Biochemist: The target is a restriction endonuclease from an unclassified Mesorhizobium, possibly just one domain of it.

Target sequence: MGRLLLLWQDASISTKSIDVSCDLPAAIGLGRATIGCAHVYNQRARGFAATAPLIIGRSMHSSISSHCAGAERVPKAAQAEITQVIAAIDVVAGRGTAPRIRDQFITGLKGRGWSGEVPVSRDSDMTITSMKDGIGLCMQTGNMARMYADLIKLQTLYLDNAITAAVIVLPSQPLALQIGDNIAQATRLERELEIFRKAYHVPTLLIALE

Starting antibody Fv: VH: EVQLEQSGAELMKPGASVKISCKATGYSLTDYVMEWIKQRPGHSLEWIGEISLAAGETYYNEKVKGKVTFTADASSNTAYMQLSSLTSEDSAVYYCARRDSGFDYWGQGTTLTVSS VL: DIELTQSPATLSVTPGDSVSLSCRASQSVRRNLHWYQQKSHESPRLLIKYVNFLESGIPSRFSGSGSGTDFTLSINSVETEDFGVYFCQQRLGGDATFGGGTKLDIK

The two are predicted to dock like this:
Amino acid sequence: MGRLLLLWQDASISTKSIDVSCDLPAAIGLGRATIGCAHVYNQRARGFAATAPLIIGRSMHSSISSHCAGAERVPKAAQAEITQVIAAIDVVAGRGTAPRIRDQFITGLKGRGWSGEVPVSRDSDMTITSMKDGIGLCMQTGNMARMYADLIKLQTLYLDNAITAAVIVLPSQPLALQIGDNIAQATRLERELEIFRKAYHVPTLLIALE
Amino acid sequence: EVQLEQSGAELMKPGASVKISCKATGYSLTDYVMEWIKQRPGHSLEWIGEISLAAGETYYNEKVKGKVTFTADASSNTAYMQLSSLTSEDSAVYYCARRDSGFDYWGQGTTLTVSS
Amino acid sequence: DIELTQSPATLSVTPGDSVSLSCRASQSVRRNLHWYQQKSHESPRLLIKYVNFLESGIPSRFSGSGSGTDFTLSINSVETEDFGVYFCQQRLGGDATFGGGTKLDIK
């Protein structure tokens, strides 16, 4: 419990994202931004608000797995952008928090040039979450069954040559249990992708939120 | 409502420098990439580059490397483009635009005239 | 750089005509192709993103099609407010590039 909060460093800190939660008005003459500041004043959750503003809070962490060479096909720059955005999420996970997690994630992606929702077909209201440079992305924090719709959407775009690779961002199993019932989760999808590899063969990077 | 308001027209002499501003209202500059585009009279649109405040990065078209510098001031929600060593080839309308898939919101343009 | 070639350079039509404007890319841009309209003395306006998805507020008489290297903007029953210059723009990754434009003029 009194474990060295300073020593309990997240995997997200190993990314190039700046783990600085600064709400500074900045003259951006140097091209720097403050988004990486979110390591994180989790001070409200830990009762450290009255002490130094350097309350070591909990950043959102991530882990990856690769389907059909997704880790090789998704550019390293894109992987870094996504993991930096995840690391900047400062929402304390709990029931009802998925919309805020999603909102911060999407806002962070857009700030790095990722799109808003992209329709799968011109005459349909089906969308994927985002796209950049031929990389399609789905974030799934809802019902577990919706994971399979995401796979079909991404496979469709892949066969249409709209994307060359995909990223699926979803909770780890422990995080999914914290945010709701029957929530999509990475461990299950990872296992099922091995079963589905003939039906879903898009080069895909799975990113688990932790 | 999203709006991008640019600074007014500039009349400059060759060799000078100019700084064009683009003030965003209705959203935070840190939430979207800002694009800069040039249009000479009778010519098409030419992409100059972009600034991402979220990433702390700028990217420039190779054709303008060394001529253009992007900056921004988060406290005033304003982006800037500076052009240096002006020549008559720099006479154009310059636009800022927000990136969201395509360029979904554009400033009104800033006319730059460089004449001796 | 990926080059975009628009044709025709100028198209003269009467209101009520239907038209198609062509954009050809020097290499595949997949579906990363957007269309803009620029009326006289105005900023460009995004019409269509990702080949065929109309931006909010754009009339349904505008449509887009194509993929890879060949793209078309269609206007069904041109209205007087539609005259201006139309640009295609690609961004597969890296630099954005624009086509040379097609001017839609009144006949």
């Amino acid at each position: 419990m009194g474990r060295l909060l300073l020593l309990w460093q997240d995997a997200s800190i190993s990314t190039k994202s700046i783990d600085v939660s600064c709400d500074l008005p900045a003259a951006i003459g140097l091209g720097r931004a403050t988004i990486g500041c979110a390591h994180v004043y989790n001070q409200r959750a830990r009762g450290f608000a009255a002490t130094a503003p350097l309350i070591i809070g909990r950043s959102m962490h991530s882990s990856i797995s690769s389907h059909c060479a997704g880790a090789e096909r998704v550019p390293k720059a894109a992987q870094a952008e996504i993991t930096q955005v995840i690391a900047a999420i400062d929402v304390v996970a709990g029931r009802g928090t998925a919309p805020r997690i999603r909102d911060q994630f999407i806002t962070g992606l857009k700030g790095r040039g990722w799109s808003g929702e992209v329709p799968v077909s011109r005459d349909s209201d089906m969308t994927i979450t985002s796209m950049k440079d031929g990389i399609g992305l789905c974030m799934q924090t809802g019902n577990m069954a919706r994971m399979y719709a995401d796979l079909i959407k991404l496979q469709t775009l892949y066969l249409d040559n709209a994307i060359t690779a995909a990223v699926i961002v979803l909770p780890s199993q422990p995080l999914a249990l914290q945010i709701g019932d029957n929530i999509a989760q990475a461990t299950r999808l990872e296992r099922e992708l091995e079963i589905f590899r003939k039906a879903y063969h898009v080069p895909t990077l799975l990113i688990a939120l932790e | 409502e999203v709006q991008l308001e640019q600074s007014g027209a500039e009349l400059m002499k060759p060799g000078a420098s100019v700084k064009i501003s683009c003030k965003a209202t209705g959203y935070s500059l840190t939430d979207y990439v800002m694009e800069w585009i040039k249009q000479r009279p009778g010519h098409s649109l030419e992409w100059i580059g972009e600034i991402s405040l979220a990433a702390g990065e700028t990217y420039y078209n190779e054709k303008v490397k060394g001529k253009v510098t992007f900056t921004a001031d988060a406290s005033s929600n304003t982006a800037y483009m500076q052009l240096s060593s002006l020549t008559s080839e720099d006479s154009a309308v310059y636009y800022c635009a927000r990136r969201d898939s395509g360029f979904d919101y554009w400033g009104q343009g800033t006319t730059l005239t460089v004449s001796s | 750089d990926i080059e975009l070639t628009q044709s025709p350079a100028t198209l003269s039509v009467t209101p009520g005509d239907s038209v198609s404007l062509s954009c050809r890319a020097s290499q595949s841009v997949r579906r990363n192709l957007h269309w803009y309209q620029q009326k006289s003395h105005e900023s460009p306006r995004l019409l269509i993103k990702y080949v065929n998805f109309l931006e909010s507020g754009i009339p349904s008489r505008f449509s887009g099609s194509g993929s890879g290297t060949d793209f078309t903007l269609s206007i069904n029953s041109v209205e007087t407010e539609d005259f201006g210059v139309y640009f295609c723009q690609q961004r597969l990754g890296g630099d954005a590039t624009f086509g040379g434009g097609t001017k839609l003029d009144i006949k």

Structural biologist: All the structures and effects we discuss are computed predictions, judged at the binding interface, rather than measurements.

Biochemist: Numbering each chain sequentially, what does heavy R99Q do?

Structural biologist: It is expected to be a much weaker binder. Heavy R99, in CDR-H3, rests against the target's G113 and hydrogen-bonds to its backbone. Glutamine can donate hydrogen bonds too, but it is shorter and uncharged, and the variant has no reliable predicted pose.

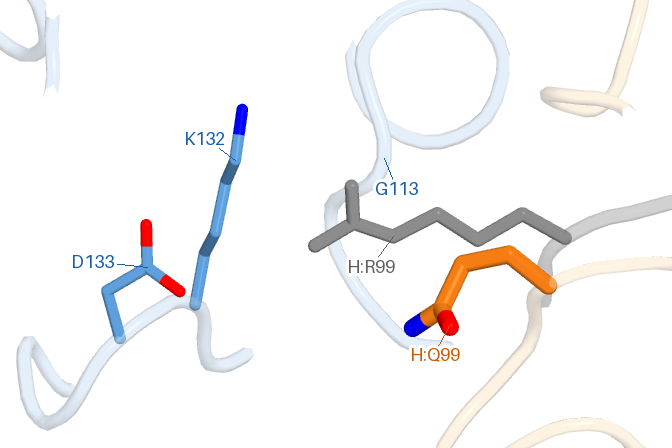
Heavy R99Q near target G113, K132 and D133, with the old side chain gray, the new one orange and target residues blue. Dashes in these pictures mark polar contacts in a single prediction; the text goes by what most predictions agree on, which may be fewer bonds.

Biochemist: What about heavy R99Y?

Structural biologist: Again, we expect a far weaker binder than the starting design. The prediction cannot place it with confidence, so I can only infer that a rigid ring is a poor substitute for arginine's flexible reach toward the target's G113.

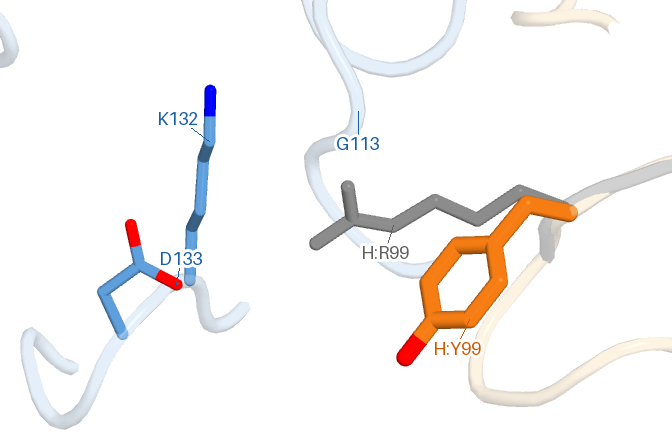
Heavy R99Y laid onto the earlier pose, with target G113, K132 and D133.

Biochemist: And heavy R99I?

Structural biologist: That is also expected to be a much weaker binder, with an uncertain pose. Isoleucine's side chain cannot hydrogen-bond to the target's G113 at all. Taken together, the three replacements suggest that this position needs a long, positively charged donor, so heavy R99 stays.

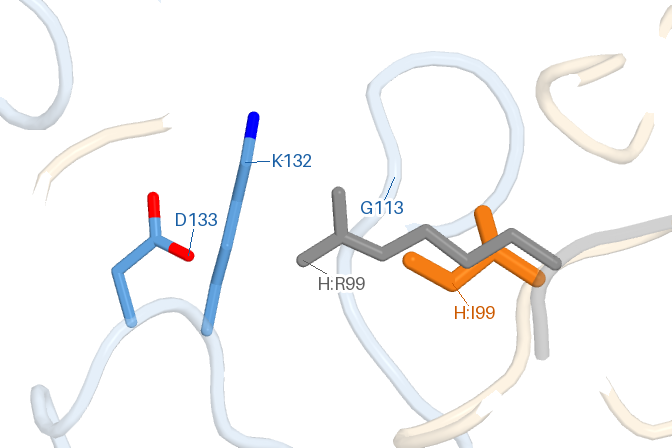
Heavy R99I with target G113, K132 and D133.

Biochemist: How does heavy D100E/light G93T fare?

Structural biologist: This variant is expected to be a stronger binder and becomes the best design so far. Heavy D100 hydrogen-bonds to the backbone of target G116. Glutamate, one carbon longer, keeps that bond and adds both a backbone-to-backbone bond with G116 and a salt bridge to target K110. In CDR-L3, light G93 only grazes target D133, whereas threonine packs against it. The pose shifts, and light F53 loses contact with target S121 and R122. Both mutations are carried forward, though their contributions cannot be separated.

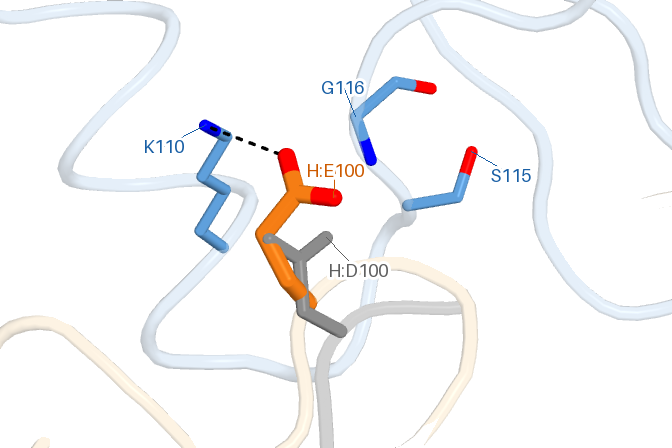
Heavy D100E with target K110, S115 and G116.

Biochemist: On that background, what happens with heavy V33Y?

Structural biologist: A much weaker binder is expected. Heavy V33, in CDR-H1, lies against R112 in a target helix. With tyrosine, no dependable pose emerges. The large ring may not fit where compact valine does.

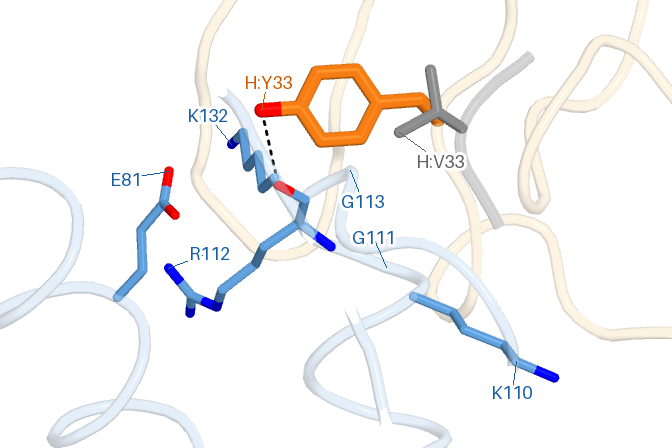
Heavy V33Y with target residues including K110, G111, R112 and G113.

Biochemist: What does light R31N do?

Structural biologist: It is expected to bind about as well as the best design so far. Light R31, in CDR-L1, hydrogen-bonds to the backbone of target P119 and V120 and packs against A162. The shorter asparagine keeps only the A162 contact, which suggests those bonds add little overall. Without a gain, the arginine stays.

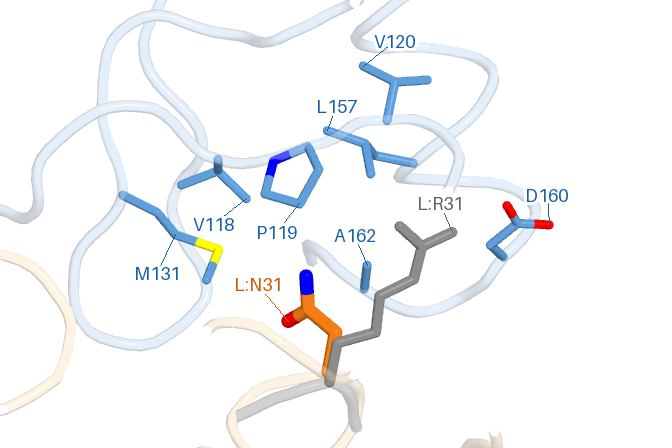
Light R31N with target residues including P119, V120, D160 and A162.

Biochemist: And heavy S101I, in CDR-H3?

Structural biologist: Predicted binding is essentially unchanged. Serine's hydrogen bond to the backbone of target G116 gives way to isoleucine packing against S115. As the pose shifts, light F53 regains target S121 and R122, while light T93 loses D133. The gains and losses plausibly cancel, and serine is kept.

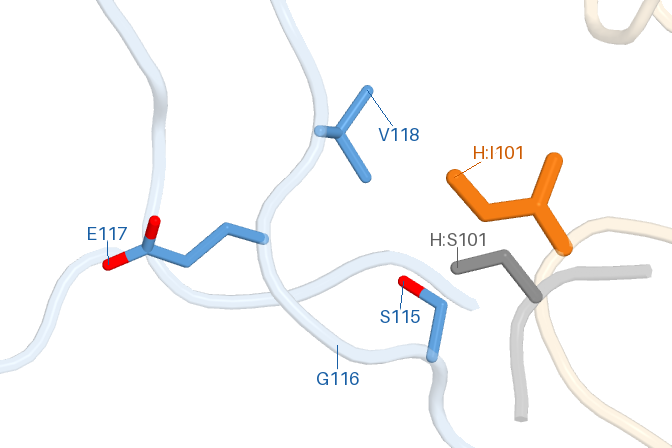
Heavy S101I with target S115, G116, E117 and V118.

Biochemist: What comes of heavy V33D?

Structural biologist: It is expected to be a far weaker binder. A negative charge near the target's R112 might look complementary, but the variant cannot be positioned reliably. Considering tyrosine as well, I infer that valine's small, nonpolar shape matters more here than an opportunity to pair charges.

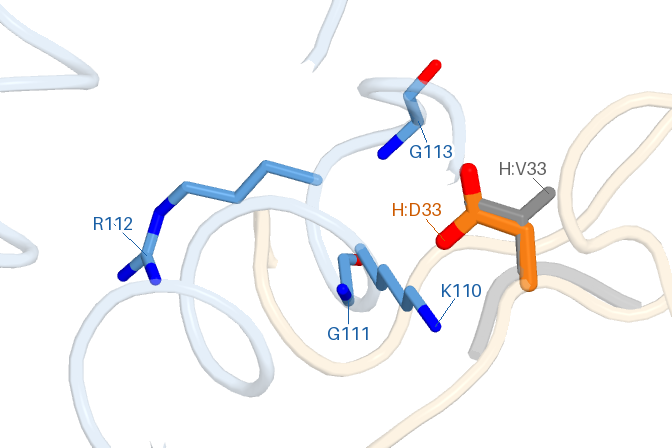
Heavy V33D laid onto the earlier pose, with target K110, G111, R112 and G113.

Biochemist: How about heavy A54G?

Structural biologist: We expect a much weaker binder. Heavy A54, in CDR-H2, nestles against target G111 and R112, and its backbone hydrogen-bonds to R112. Glycine hardly reaches either residue and loses that bond, and heavy R99 also loses its bond to target G113. Removing one methyl group probably both reduces packing and loosens the loop.

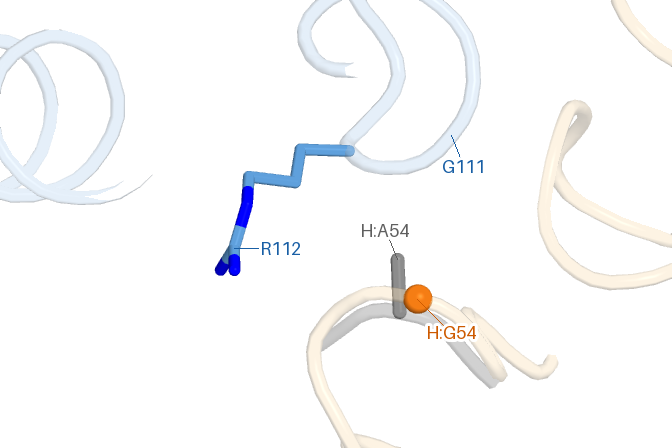
Heavy A54G with target G111 and R112.

Biochemist: What is the outcome for heavy V33S/light R30S?

Structural biologist: The pair is expected to give a much weaker binder. Beforehand, heavy V33 touches target R112, while light R30, in CDR-L1, packs against target N161 and A162 and hydrogen-bonds to the N161 backbone. With two serines, the pose is too uncertain to read. That fits the other results at heavy position 33, but either mutation could be responsible.

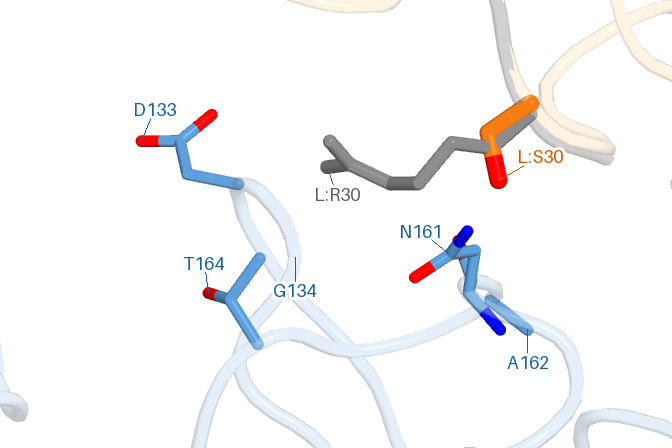
Light R30S laid onto the earlier pose, with target residues including N161, A162 and T164.

Biochemist: And heavy S52R/light R30Y?

Structural biologist: This too is expected to be a far weaker binder. Heavy S52, in CDR-H2, hydrogen-bonds to the backbone of target G111. Arginine gives that up and puts a positive charge near the target's positive K132. Light Y30 still packs against target N161 and A162, but without the hydrogen bond. Heavy A54 also loses its bond to target R112, and light Y50 its contact with target M131. Repulsion is a plausible cause, though neither mutation is tested alone.

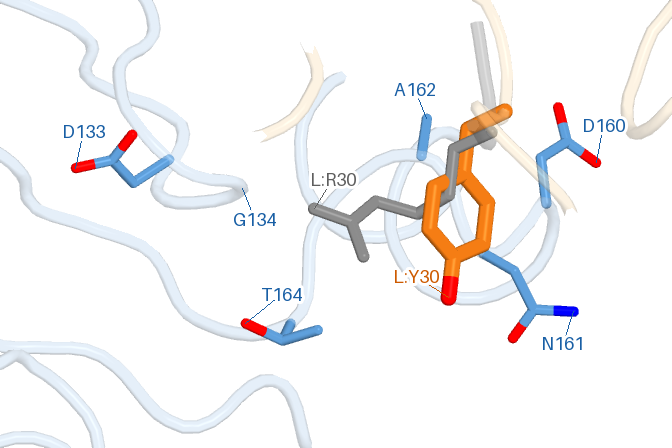
Light R30Y with target residues including N161, A162 and T164.

Biochemist: What does light N52F do, in CDR-L2?

Structural biologist: It is expected to be a stronger binder, and is now the best design so far. Asparagine touches only the target's R122, whereas phenylalanine spans P119, S121 and R122. A broad aromatic face probably suits this loop because it can lie against both a proline ring and the long arm of an arginine.

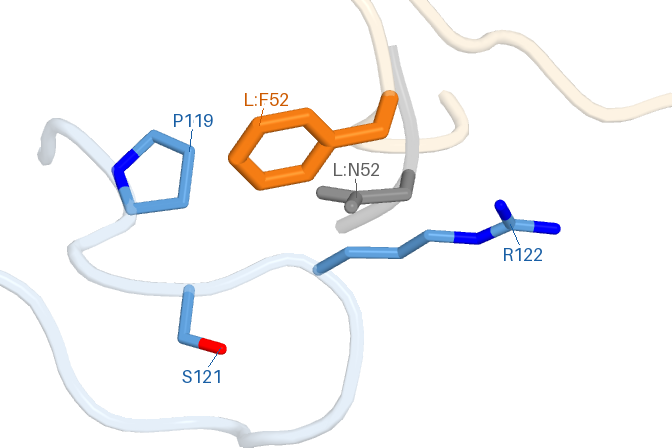
Light N52F with target P119, S121 and R122.

Biochemist: With that included, how does heavy S101D fare?

Structural biologist: The expectation is a weaker binder. Aspartate keeps serine's hydrogen bond to the backbone of target G116, but the pose shifts and neighboring heavy E100 loses both of its bonds to G116. Light R30 also loses target A162. Contacts gained by heavy V33 with target R112, and by light F53 with target S121 and R122, apparently do not compensate. Since uncharged isoleucine is tolerated, the trouble may be another negative charge beside heavy E100 and near target E117.

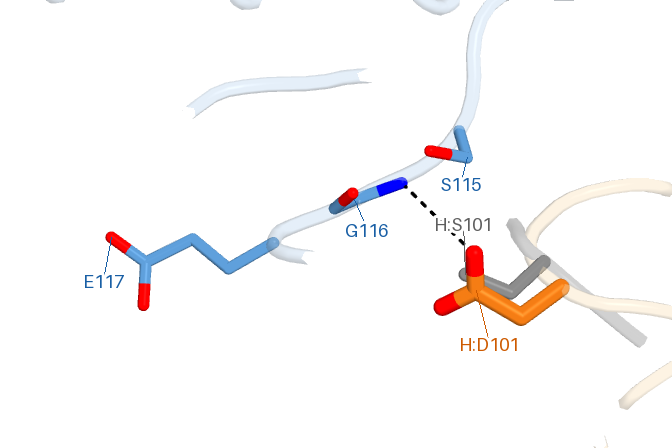
Heavy S101D with target S115, G116 and E117.

Biochemist: What about light F53W?

Structural biologist: This variant is expected to be a stronger binder and takes over as the best design so far. Light F53, in CDR-L2, touches only the target's P119 at this stage. Tryptophan keeps that contact and extends to E117 and T127, so its larger ring system likely helps by covering more of the same loop.

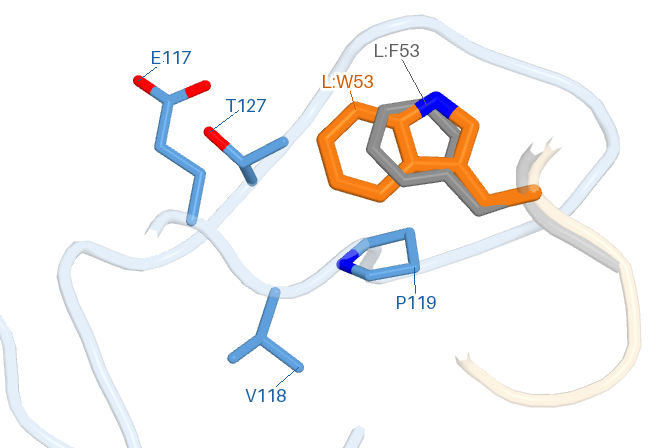
Light F53W, the old binder laid onto the new pose, with target E117, V118, P119 and T127.

Biochemist: And heavy I51V?

Structural biologist: No real change in binding is expected. Although the position is in CDR-H2, neither isoleucine nor valine makes a consistent contact with the target, so trimming one carbon plausibly matters little. Isoleucine stays.

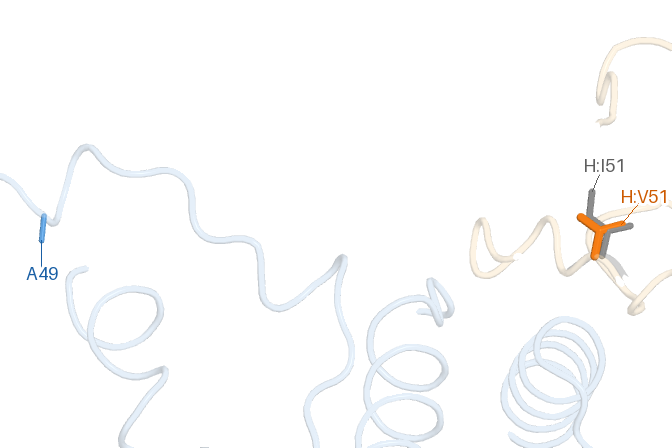
Heavy I51V with target A49.

Biochemist: Which design is best overall?

Structural biologist: The one carrying heavy D100E and light N52F/F53W/G93T. It is expected to be a much stronger binder than the starting design, and its interface is predicted with confidence.

Its sequence is: VH: EVQLEQSGAELMKPGASVKISCKATGYSLTDYVMEWIKQRPGHSLEWIGEISLAAGETYYNEKVKGKVTFTADASSNTAYMQLSSLTSEDSAVYYCARRESGFDYWGQGTTLTVSS VL: DIELTQSPATLSVTPGDSVSLSCRASQSVRRNLHWYQQKSHESPRLLIKYVFWLESGIPSRFSGSGSGTDFTLSINSVETEDFGVYFCQQRLTGDATFGGGTKLDIK

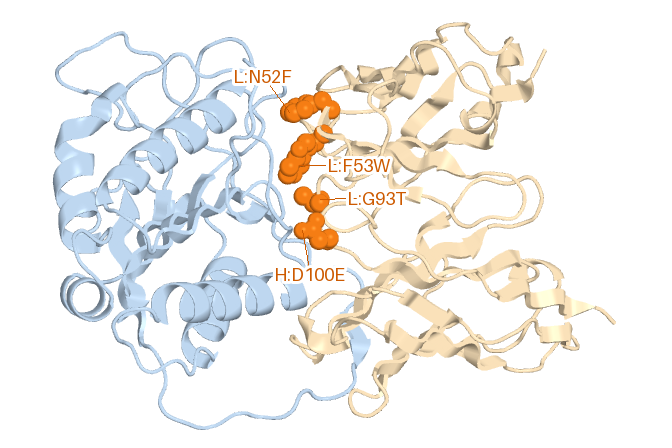
The final complex, with the target pale blue, the binder pale orange and side chains that differ from the start as orange spheres.

Biochemist: So what does this target want from a binder?

Structural biologist: The predictions favor a close fit along the target's K110 to R122, from a helix into the following loop. The heavy chain recognizes much of this through the target's backbone: small S52 and A54 meet G111 and R112, and arginine at 99 reaches G113. Glutamate at heavy 100 bridges K110 and G116, and threonine at light 93 packs against D133, though these two are supported only as a pair. Compact valine is favored at heavy 33, even though its R112 contact is not steady in the final model.

On the light chain, the predictions favor large aromatics around the target's P119, with F52 and W53 joining Y50. The final model also shows salt bridges from heavy E57 to target R46 and from light D95 to target R44, but no variant tests them. Light 31 and heavy 51 tolerate the substitutions tried.

The things to avoid are replacing heavy R99, bulk or polarity at heavy 33, glycine at heavy 54, a negative charge at heavy 101 and, less certainly, a positive charge at heavy 52 near the target's K132.